# An antibody against a nitrite/sulphite reductase domain

A proline sits in a glycine-rich loop of the target, its ring offering an antibody a small, rigid, nonpolar surface among charged neighbours. The target is a nitrite/sulphite reductase 4Fe-4S domain-containing protein from Bacillota, possibly just one domain of it. Nothing here is measured in a laboratory: every structure and every outcome is a computed prediction.

Target: MNMHAYLGGKMKTSVIIHGLHNEFSLDQMKACISLAEKYGGSFRHVVTGIQITGIDKDDKEALIAELPDGVTTVIHRGVNSLIACVGKGKCKNGQMETAELADYIERKHYGRKTSHKCKIGISGCGRNCPDSMVKDIAFIGTSQGFMLAVGGNTGMRPEAGKILMRKLSVEQAKKAADILIDWYAENGEPKERMGKLLERLGNPLENKTL

Starting antibody Fv: VH: QVQLKESGPGLVAPSQSLSITCTVSGFSLNKYGVNWVRQPPGKGLEWLGMILGNGGTAYNSALKSRLSISKDNSKSQVFLKMNSLHTDDTARYYCARADGFIIAYWGQGTTLTVSS VL: DIQMTQSPASLSASVGETVTITCRASGNINENLAWYQQKQGKSPQLLVYYADFLDDGVPSRFSGSGSGTQYSLKINSLQPEDFGSYYCQHVYRAPFTFGGGTKLEIK

Computed backbone of the complex, before any changes:
């Protein structure tokens, strides 16, 4: 940033925007382009999403309030990451479609407070392009439905998620996600990741009808 | 499309250090872990260690004091370093991409001979 | 650390036979197990992941099974191209150790 004096100048800022399950419709993109133009900003691709740069600091909240339905800012706490591959119908290796599950979880749970981070991966097949098995919640597509694993981490001793269920339909996967995230939000202790909670309290899906 | 290729010195004297480079293409090192596995002539596979997308590492417990794995994301390269080589370290060395922790893509391997 | 004990170390069988290779883990690995095939002079190739899922392109005569500490790879109706070495690996908790291998020879 240039530090020369601006009498009446405004500080510039940016916002990183996020479409549901990492997708933007054409209408959403058109709306975001129009908002960038309205506020004098530009687009930049960054690791965490699409960034609108060059916004006056005082305009940031107004821009965020005008984002189209299905577009939010990037969230850095709680349920703060959902990565889904393109899945069946868009990937030749896909065994399961991923978009419906991703949309459901993101609309209902993204940004929700939990005791620690909660990262979610949805893979359309066992190739695991989103690297789901090392995340807190993993849905991995197979020819017979989703496999569900919980408690992966990449800490000091890398550990795979524990496989809790197999052969879930999309509707069953939605219910499982609701139960897991509700359970984590209600029962997690400060700084406790989902895998540690699973060790402490056991499987919350045990004896549940999905 | 996913490819991994090892390159190393081929022949090294005992007590010296090994450095092998794994050059990858078709994927991002910040998203996928890379494993190192070796195979002595006529023997089985031995997991050496890995480096994760986030840069964290894990090592074979018996070799941990002699191993170091690092990477350069911008060059698409992963590095295996091993100190204090013995003749028993003679093997084919593979780098391989993990999907989760499952090794799905293997390099062709490179042979290291440790001989006086 | 979890160790993998693989048996048998070597196995001879005729084309058309069914063979079974086993792995025992020294602790529960919760189906986090992979099987690999290695043909002479080649890199290993993934066959089975998460104990019973076949990788793409693997013939259906291969199947994996098991839970807890006991796992098996079964090859029905053995074909000439199936000879080579087979390895299990747990992928549950680092270090991710391999079994000792099984050399499958076709008569």
């Amino acid at each position: 940033m240039n530090m020369h004096a601006y009498l009446g100048g405004k500080m510039k800022t940016s916002v990183i925007i996020h479409g549901l399950h990492n997708e933007f419709s054409l209408d959403q993109m058109k709306a975001c382009i129009s908002l960038a133009e309205k506020y004098g900003g530009s687009f930049r691709h960054v690791v965490t999403g699409i960034q609108i740069t060059g916004i006056d600091k005082d305009d940031k909240e107004a821009l965020i309030a005008e984002l189209p339905d299905g577009v939010t800012t990037v969230i850095h706490r709680g349920v703060n990451s959902l990565i889904a591959c393109v899945g069946k119908g868009k990937c030749k290796n896909g065994q399961m479609e991923t978009a419906e599950l991703a949309d459901y979880i993101e609309r209902k749970h993204y940004g929700r407070k939990t005791s620690h981070k909660c990262k979610i991966g949805i893979s359309g097949c066992g190739r695991n392009c989103p690297d789901s098995m090392v995340k807190d919640i993993a849905f991995i597509g197979t020819s017979q439905g989703f496999m569900l694993a919980v408690g992966g981490n990449t800490g000091m001793r890398p550990e795979a998620g524990k496989i809790l269920m197999r052969k879930l339909s999309v509707e069953q996967a939605k219910k499982a996600a609701d139960i897991l995230i509700d359970w984590y939000a209600e029962n997690g202790e400060p700084k406790e990741r989902m895998g540690k909670l699973l060790e402490r309290l056991g499987n919350p899906l045990e004896n549940k009808t999905l | 499309q996913v490819q991994l290729k090892e390159s190393g010195p081929g022949l090294v004297a005992p007590s010296q250090s090994l450095s092998i480079t794994c050059t990858v293409s078709g994927f991002s090192l910040n998203k996928y872990g890379v494993n190192w596995v070796r195979q002595p002539p006529g023997k089985g596979l031995e997991w050496l260690g890995m480096i994760l997308g986030n840069g964290g590492t894990a090592y074979n417990s018996a070799l941990k004091s002699r191993l170091s794995i690092s990477k350069d994301n911008s060059k698409s390269q992963v590095f295996l370093k091993m100190n204090s080589l013995h003749t028993d370290d003679t093997a084919r060395y593979y780098c391989a991409r993990a999907d989760g922790f499952i090794i799905a893509y293997w390099g062709q391997g490179t042979t290291l001979t440790v001989s006086s | 650390d979890i160790q993998m004990t693989q048996s048998p170390a070597s196995l001879s069988a005729s084309v058309g036979e069914t063979v079974t290779i086993t792995c025992r883990a020294s602790g529960n690995i919760n189906e986090n197990l992979a099987w690999y095939q290695q043909k002479q002079g080649k890199s290993p190739q993934l066959l089975v992941y998460y104990a019973d899922f076949l990788d793409d392109g693997v013939p259906s005569r291969f199947s994996g099974s098991g839970s807890g500490t006991q796992y098996s790879l079964k090859i029905n109706s053995l074909q000439p191209e199936d000879f080579g070495s087979y390895y299990c690996q747990h992928v549950y908790r680092a270090p991710f150790t391999f079994g000792g291998g099984t050399k499958l020879e076709i008569k």

Residues are numbered sequentially along each chain, with antibody residues marked heavy or light. In the starting model, heavy CDR-H2, heavy CDR-H3 and light CDR-L3 surround that proline, target Pro158. Light CDR-L1 and CDR-L2 reach toward target Lys162, Ile163, Arg166 and Arg127. Each round mutates the best design so far and is compared with it.

## The basic side of the site

In round 1, what does light N30D + E31D do to CDR-L1?

Result: The pair is predicted to be strongly harmful, and the starting design stays. Light Asn30 rests against target Lys162 and hydrogen-bonds to the backbone of Ile163, while light Glu31 grazes Ile163 and Arg166. The variant cannot be placed reliably. Acids might seem suited to this basic patch, but aspartate lacks asparagine's side-chain hydrogen-bond donor and has less reach than glutamate. Either change could be responsible.

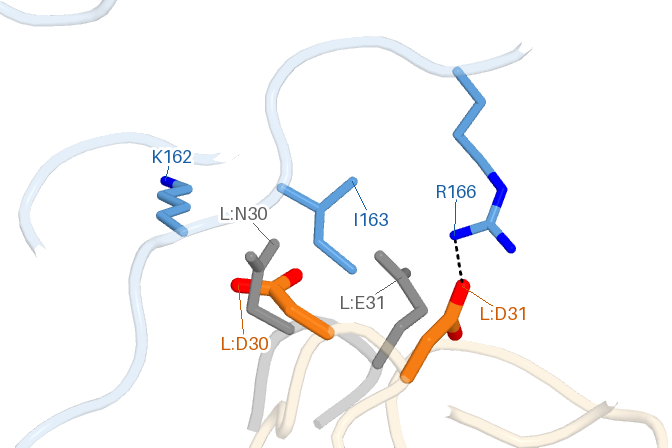
Light N30D + E31D beside target Lys162, Ile163 and Arg166, with old side chains gray, new ones orange and target residues blue. Dashes in these pictures mark polar contacts in a single prediction; only those that persist from model to model count as bonds in the text.

What if round 2 keeps the length and removes the charge, with light E31Q?

Result: The mutation is predicted to be harmless, with no real gain, and is not kept. Light Gln31 hydrogen-bonds to target Arg166, which the glutamate only brushed. The new bond may simply offset a lost electrostatic attraction.

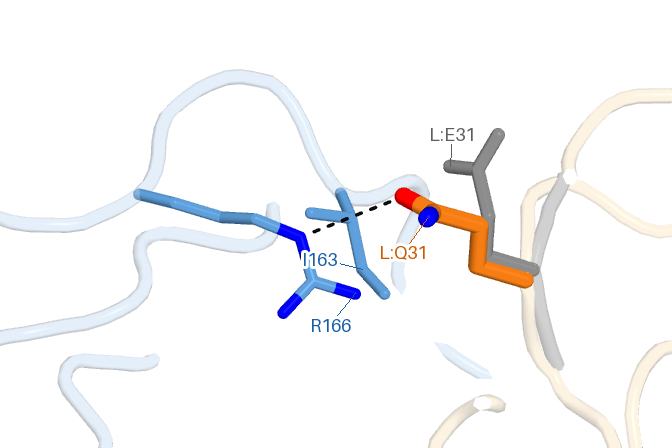
Light E31Q near target Ile163 and Arg166.

How does a charge reversal in CDR-H3, heavy D99K, fare in round 3?

Result: It is predicted to be harmful and is dropped. Heavy Asp99 lies against target Arg127, and with lysine there the model finds no dependable arrangement. Repulsion between the positive side chains is a plausible cause.

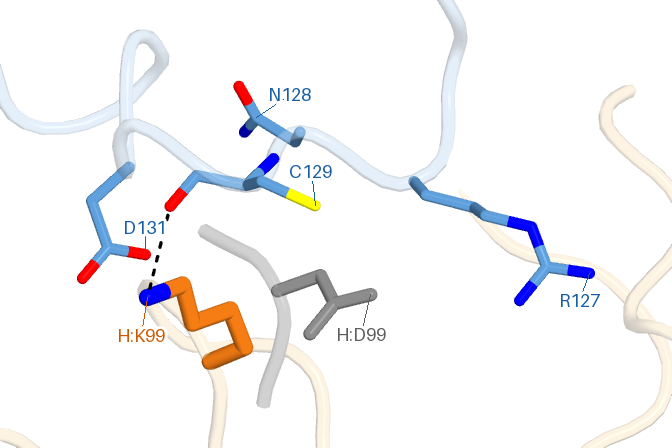
Heavy D99K with target Arg127, Asn128, Cys129 and Asp131.

Round 4 makes light D55Y in CDR-L2: what follows when an acid becomes aromatic?

Result: This is predicted to be very harmful, so the starting design remains. Light Asp55 forms a salt bridge with target Arg127, while the tyrosine variant has no trustworthy pose. Together with round 3, this suggests that Arg127 favors acidic neighbours.

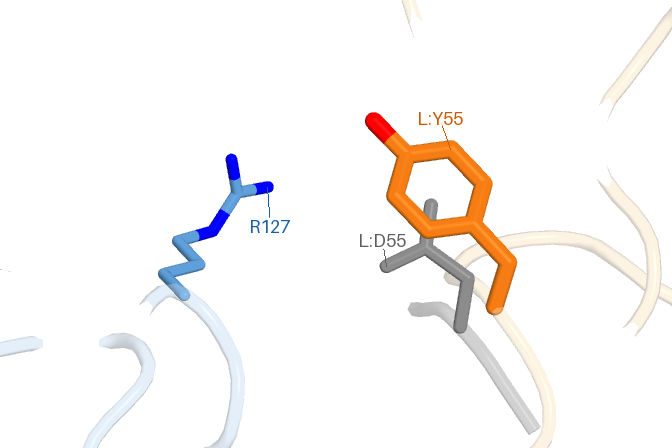
Light D55Y beside target Arg127.

## The central loops and their edges

What difference does a methyl group make in round 5, with heavy G100A in CDR-H3?

Result: The mutation is predicted to be helpful and is carried forward. Heavy Gly100 makes a backbone hydrogen bond to target Asp131; alanine instead packs against Asn128. Elsewhere, light Arg93 leaves target Arg157, settles against Glu159 and gains a salt bridge with Glu199, while heavy Asn54 loses its bond to target Thr154. The benefit may come from filling space, from this rearrangement, or both.

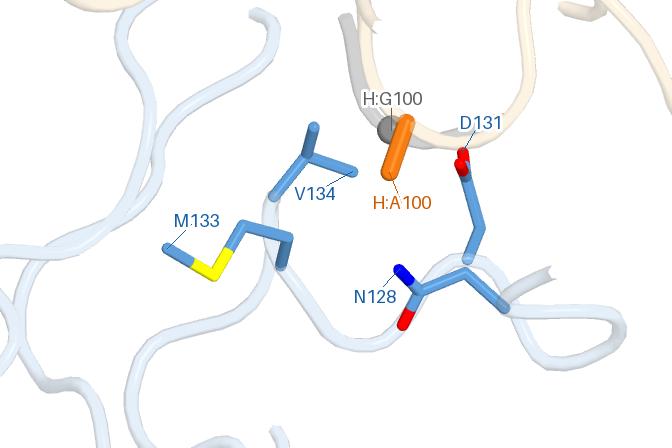
Heavy G100A among target Asn128, Asp131, Met133 and Val134.

In round 6, what comes of light E31Q + Y92A, which includes removing a CDR-L3 ring?

Result: The combination is predicted to be harmless but no better, and is set aside. Light Gln31 only skims target Ile163 and Arg166. Light Ala92 preserves the tyrosine's backbone-to-backbone hydrogen bond with target Ala160. That bond needs no particular side chain, which may explain the tolerance.

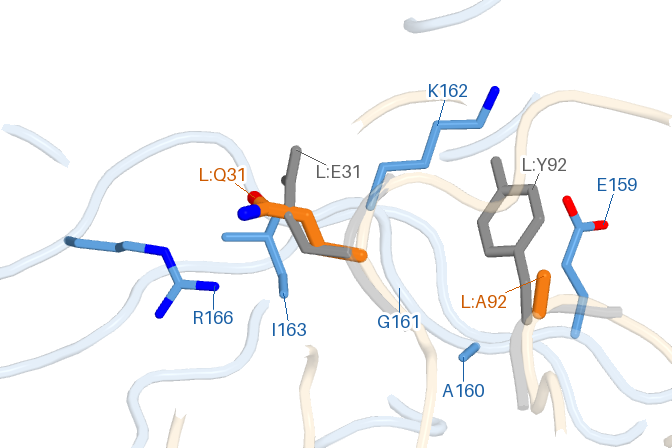
Light Y92A + E31Q with target Glu159 through Ile163 and Arg166.

And what of larger or charged replacements, heavy A58V + light Y92R, in round 7?

Result: Together they are predicted to be harmful, and neither is kept. Heavy Val58 packs on target Pro158 as alanine does. Light Arg92 retains the backbone bond to target Ala160 and adds another to that residue's backbone. However, light Arg93 loses its salt bridge with target Glu199 and sits near Arg157. Crowded positive charge could be the cost, although the valine cannot be ruled out.

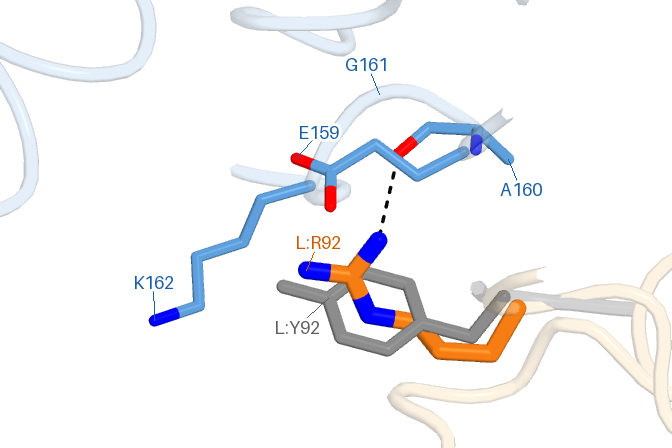
Light Y92R near target Glu159, Ala160, Gly161 and Lys162.

How does the interface respond to heavy L52N + light A94V in round 8?

Result: The pair is predicted to be severely harmful and is discarded. Heavy Leu52 packs on target Thr154, and light Ala94 both touches Pro158 and hydrogen-bonds to its backbone. The variant yields no reliable complex. Asparagine may spoil a nonpolar contact, or branched valine may crowd the proline; this round cannot separate the two.

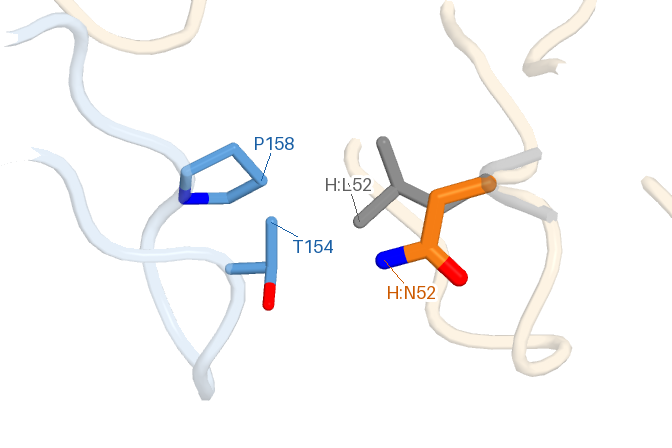
Heavy L52N, with the variant laid onto the earlier design's pose, beside target Thr154 and Pro158.

Round 9 returns to light E31Q alone: how does it behave with heavy Ala100 in place?

Result: Here it is predicted to be harmful, so the glutamate stays. Either side chain makes only glancing contact with target Ile163 and Arg166, so the contacts do not explain the decline. A mutation tolerated in one background need not be tolerated in another.

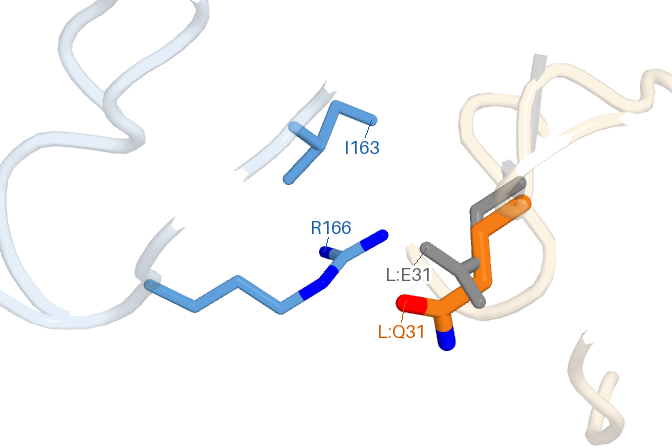
Light E31Q alongside target Ile163 and Arg166.

What happens in round 10 when heavy G56I + A100N enlarges side chains in CDR-H2 and CDR-H3?

Result: The pair is predicted to be helpful, and both mutations join the best design so far. Heavy Gly56 has no consistent contact, whereas isoleucine covers target Gly155 and Pro158. Heavy Asn100 keeps alanine's packing on target Asn128, extends it to Asp131 and Met133, and hydrogen-bonds to the backbones of Asn128, Ser132 and Met133.

Heavy Met50 also reaches target Pro158 as heavy Ala58 withdraws. Salt bridges appear from heavy Lys31 to target Asp131 and from light Glu31 to target Arg166. A hydrocarbon suits a proline ring and an amide suits exposed backbone, but neither mutation can be credited alone.

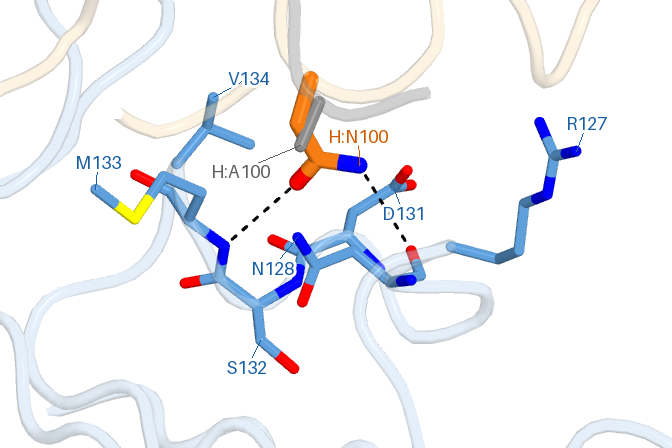
Heavy A100N among target Arg127, Asn128 and Asp131 through Val134.

## The Lys162 strand and the neighbouring loop

What does an aromatic ring do in CDR-L1, with light N30Y in round 11?

Result: This mutation is predicted to be strongly helpful and is carried forward. Light Tyr30 packs on target Lys162, as asparagine does, and adds a backbone-to-backbone hydrogen bond with Ile163. Light Glu31 and Tyr50 now pack on that isoleucine too, while heavy Asn100 trades its bond to the target Asn128 backbone for one to Asp131. The broad side chain may lie well along the lysine's hydrocarbon stem and help seat the whole loop.

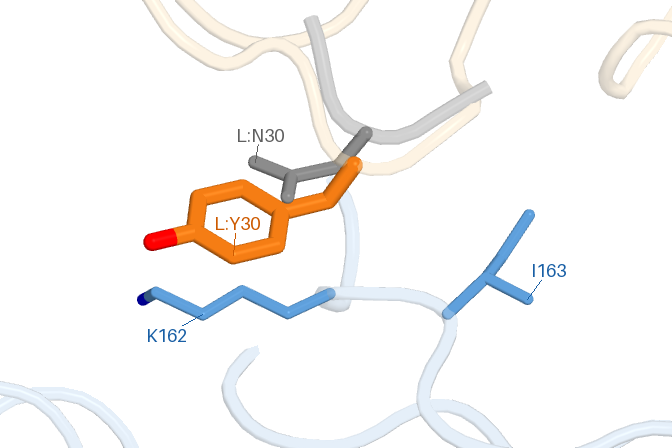
Light N30Y beside target Lys162 and Ile163.

How do conservative swaps, light Y30F + D52E, fare in round 12?

Result: They are predicted to be harmful, and both are dropped. Light Phe30 still lies on target Lys162, but the backbone bond to Ile163 disappears. Light Glu52 keeps the aspartate's salt bridge with target Arg166, and light Arg93 comes close to the like-charged target Arg157. Either the missing hydroxyl or the longer acid might shift the light chain, so this does not establish that the hydroxyl is needed.

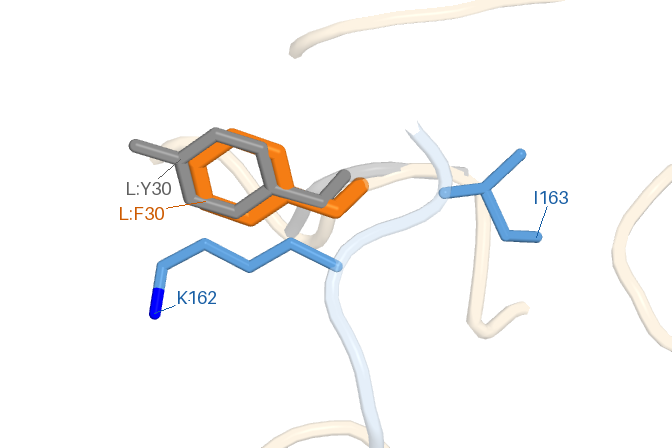
Light Y30F with target Lys162 and Ile163.

In round 13, what follows from exchanging one ring for another in CDR-H3, heavy F101P?

Result: The exchange is predicted to be harmful and is not retained. Heavy Phe101 packs against target Val134, Pro158, Glu159 and Ala160, whereas proline just grazes Met133 and Ala160. Heavy Leu52 and Asn54 also lose contact with target Thr154. Proline probably leaves the space unfilled, and its constrained backbone may disturb the loop.

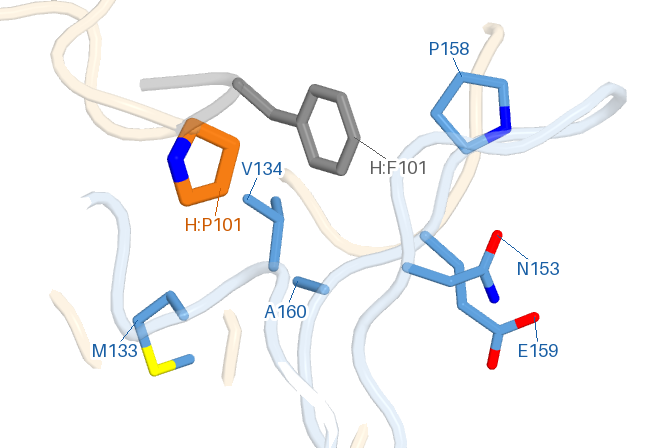
Heavy F101P among target Met133, Val134, Asn153, Pro158, Glu159 and Ala160.

What about a hydroxyl without a ring, light Y30S, in round 14?

Result: Serine is predicted to be harmful, and tyrosine stays. Light Ser30 still touches target Lys162 and hydrogen-bonds to the Ile163 backbone. Yet light Tyr50 loses its packing on target Ile163 and its backbone bond to Arg166, and heavy Asn100 switches from target Asp131 back to the Asn128 backbone. Tyrosine's advantage therefore seems to include how it positions other residues.

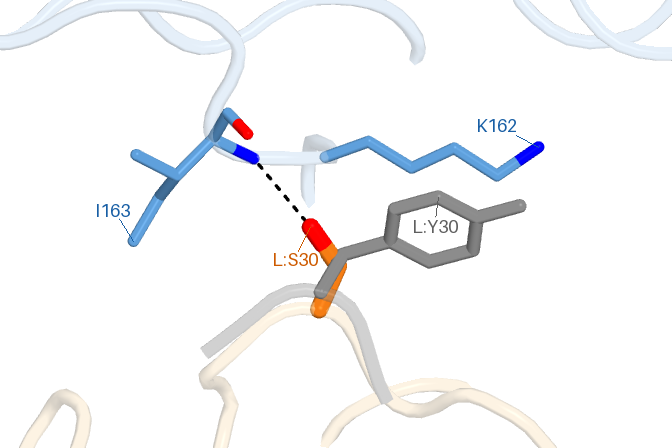
Light Y30S near target Lys162 and Ile163.

## The whole interface

The best design overall comes from round 11 and carries heavy G56I + G100N and light N30Y. Its interface is modelled with confidence and is predicted to be far better than the starting one.

Final antibody Fv: VH: QVQLKESGPGLVAPSQSLSITCTVSGFSLNKYGVNWVRQPPGKGLEWLGMILGNGITAYNSALKSRLSISKDNSKSQVFLKMNSLHTDDTARYYCARADNFIIAYWGQGTTLTVSS VL: DIQMTQSPASLSASVGETVTITCRASGNIYENLAWYQQKQGKSPQLLVYYADFLDDGVPSRFSGSGSGTQYSLKINSLQPEDFGSYYCQHVYRAPFTFGGGTKLEIK

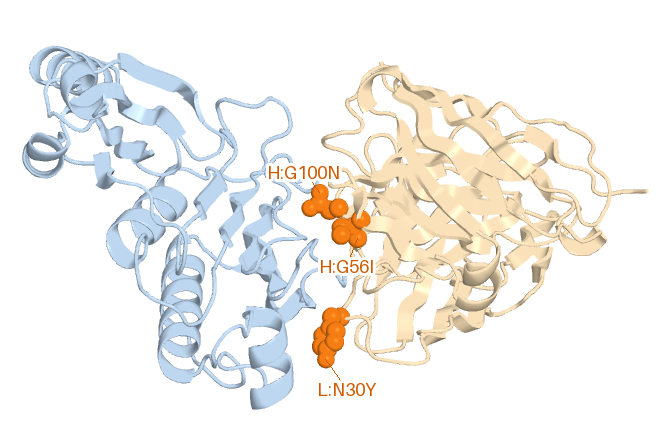
The whole final complex, with the target pale blue, the antibody pale orange and side chains that differ from the start as orange spheres.

What does this target want from a binder? Around target Pro158, the predictions favor nonpolar cover from heavy Met50, Leu52 and Ile56, with a large ring at heavy Phe101 reaching across to target Val134. Beside target Asp131 and Met133, they favor a hydrogen-bonding amide at heavy position 100, though asparagine was tested only together with heavy Ile56. Against target Lys162, tyrosine at light position 30 gives the largest predicted gain, and light Tyr50 and Phe53 cover the nearby target Met147.

The predictions also favor acids facing the target's arginines. Light Glu31 and Asp52 pair with target Arg166, while target Arg127 pairs with light Asp55 at the start and light Asp56 in the final model. Light Arg93 supplies the opposite charge for target Glu159 and Glu199.

They disfavor a positive charge at heavy 99, tyrosine in place of the acid at light 55, proline at heavy 101 and serine at light 30. The harmful pairs, including heavy L52N + light A94V and light N30D + E31D, are also best avoided, although the individual mutations in them remain untested alone.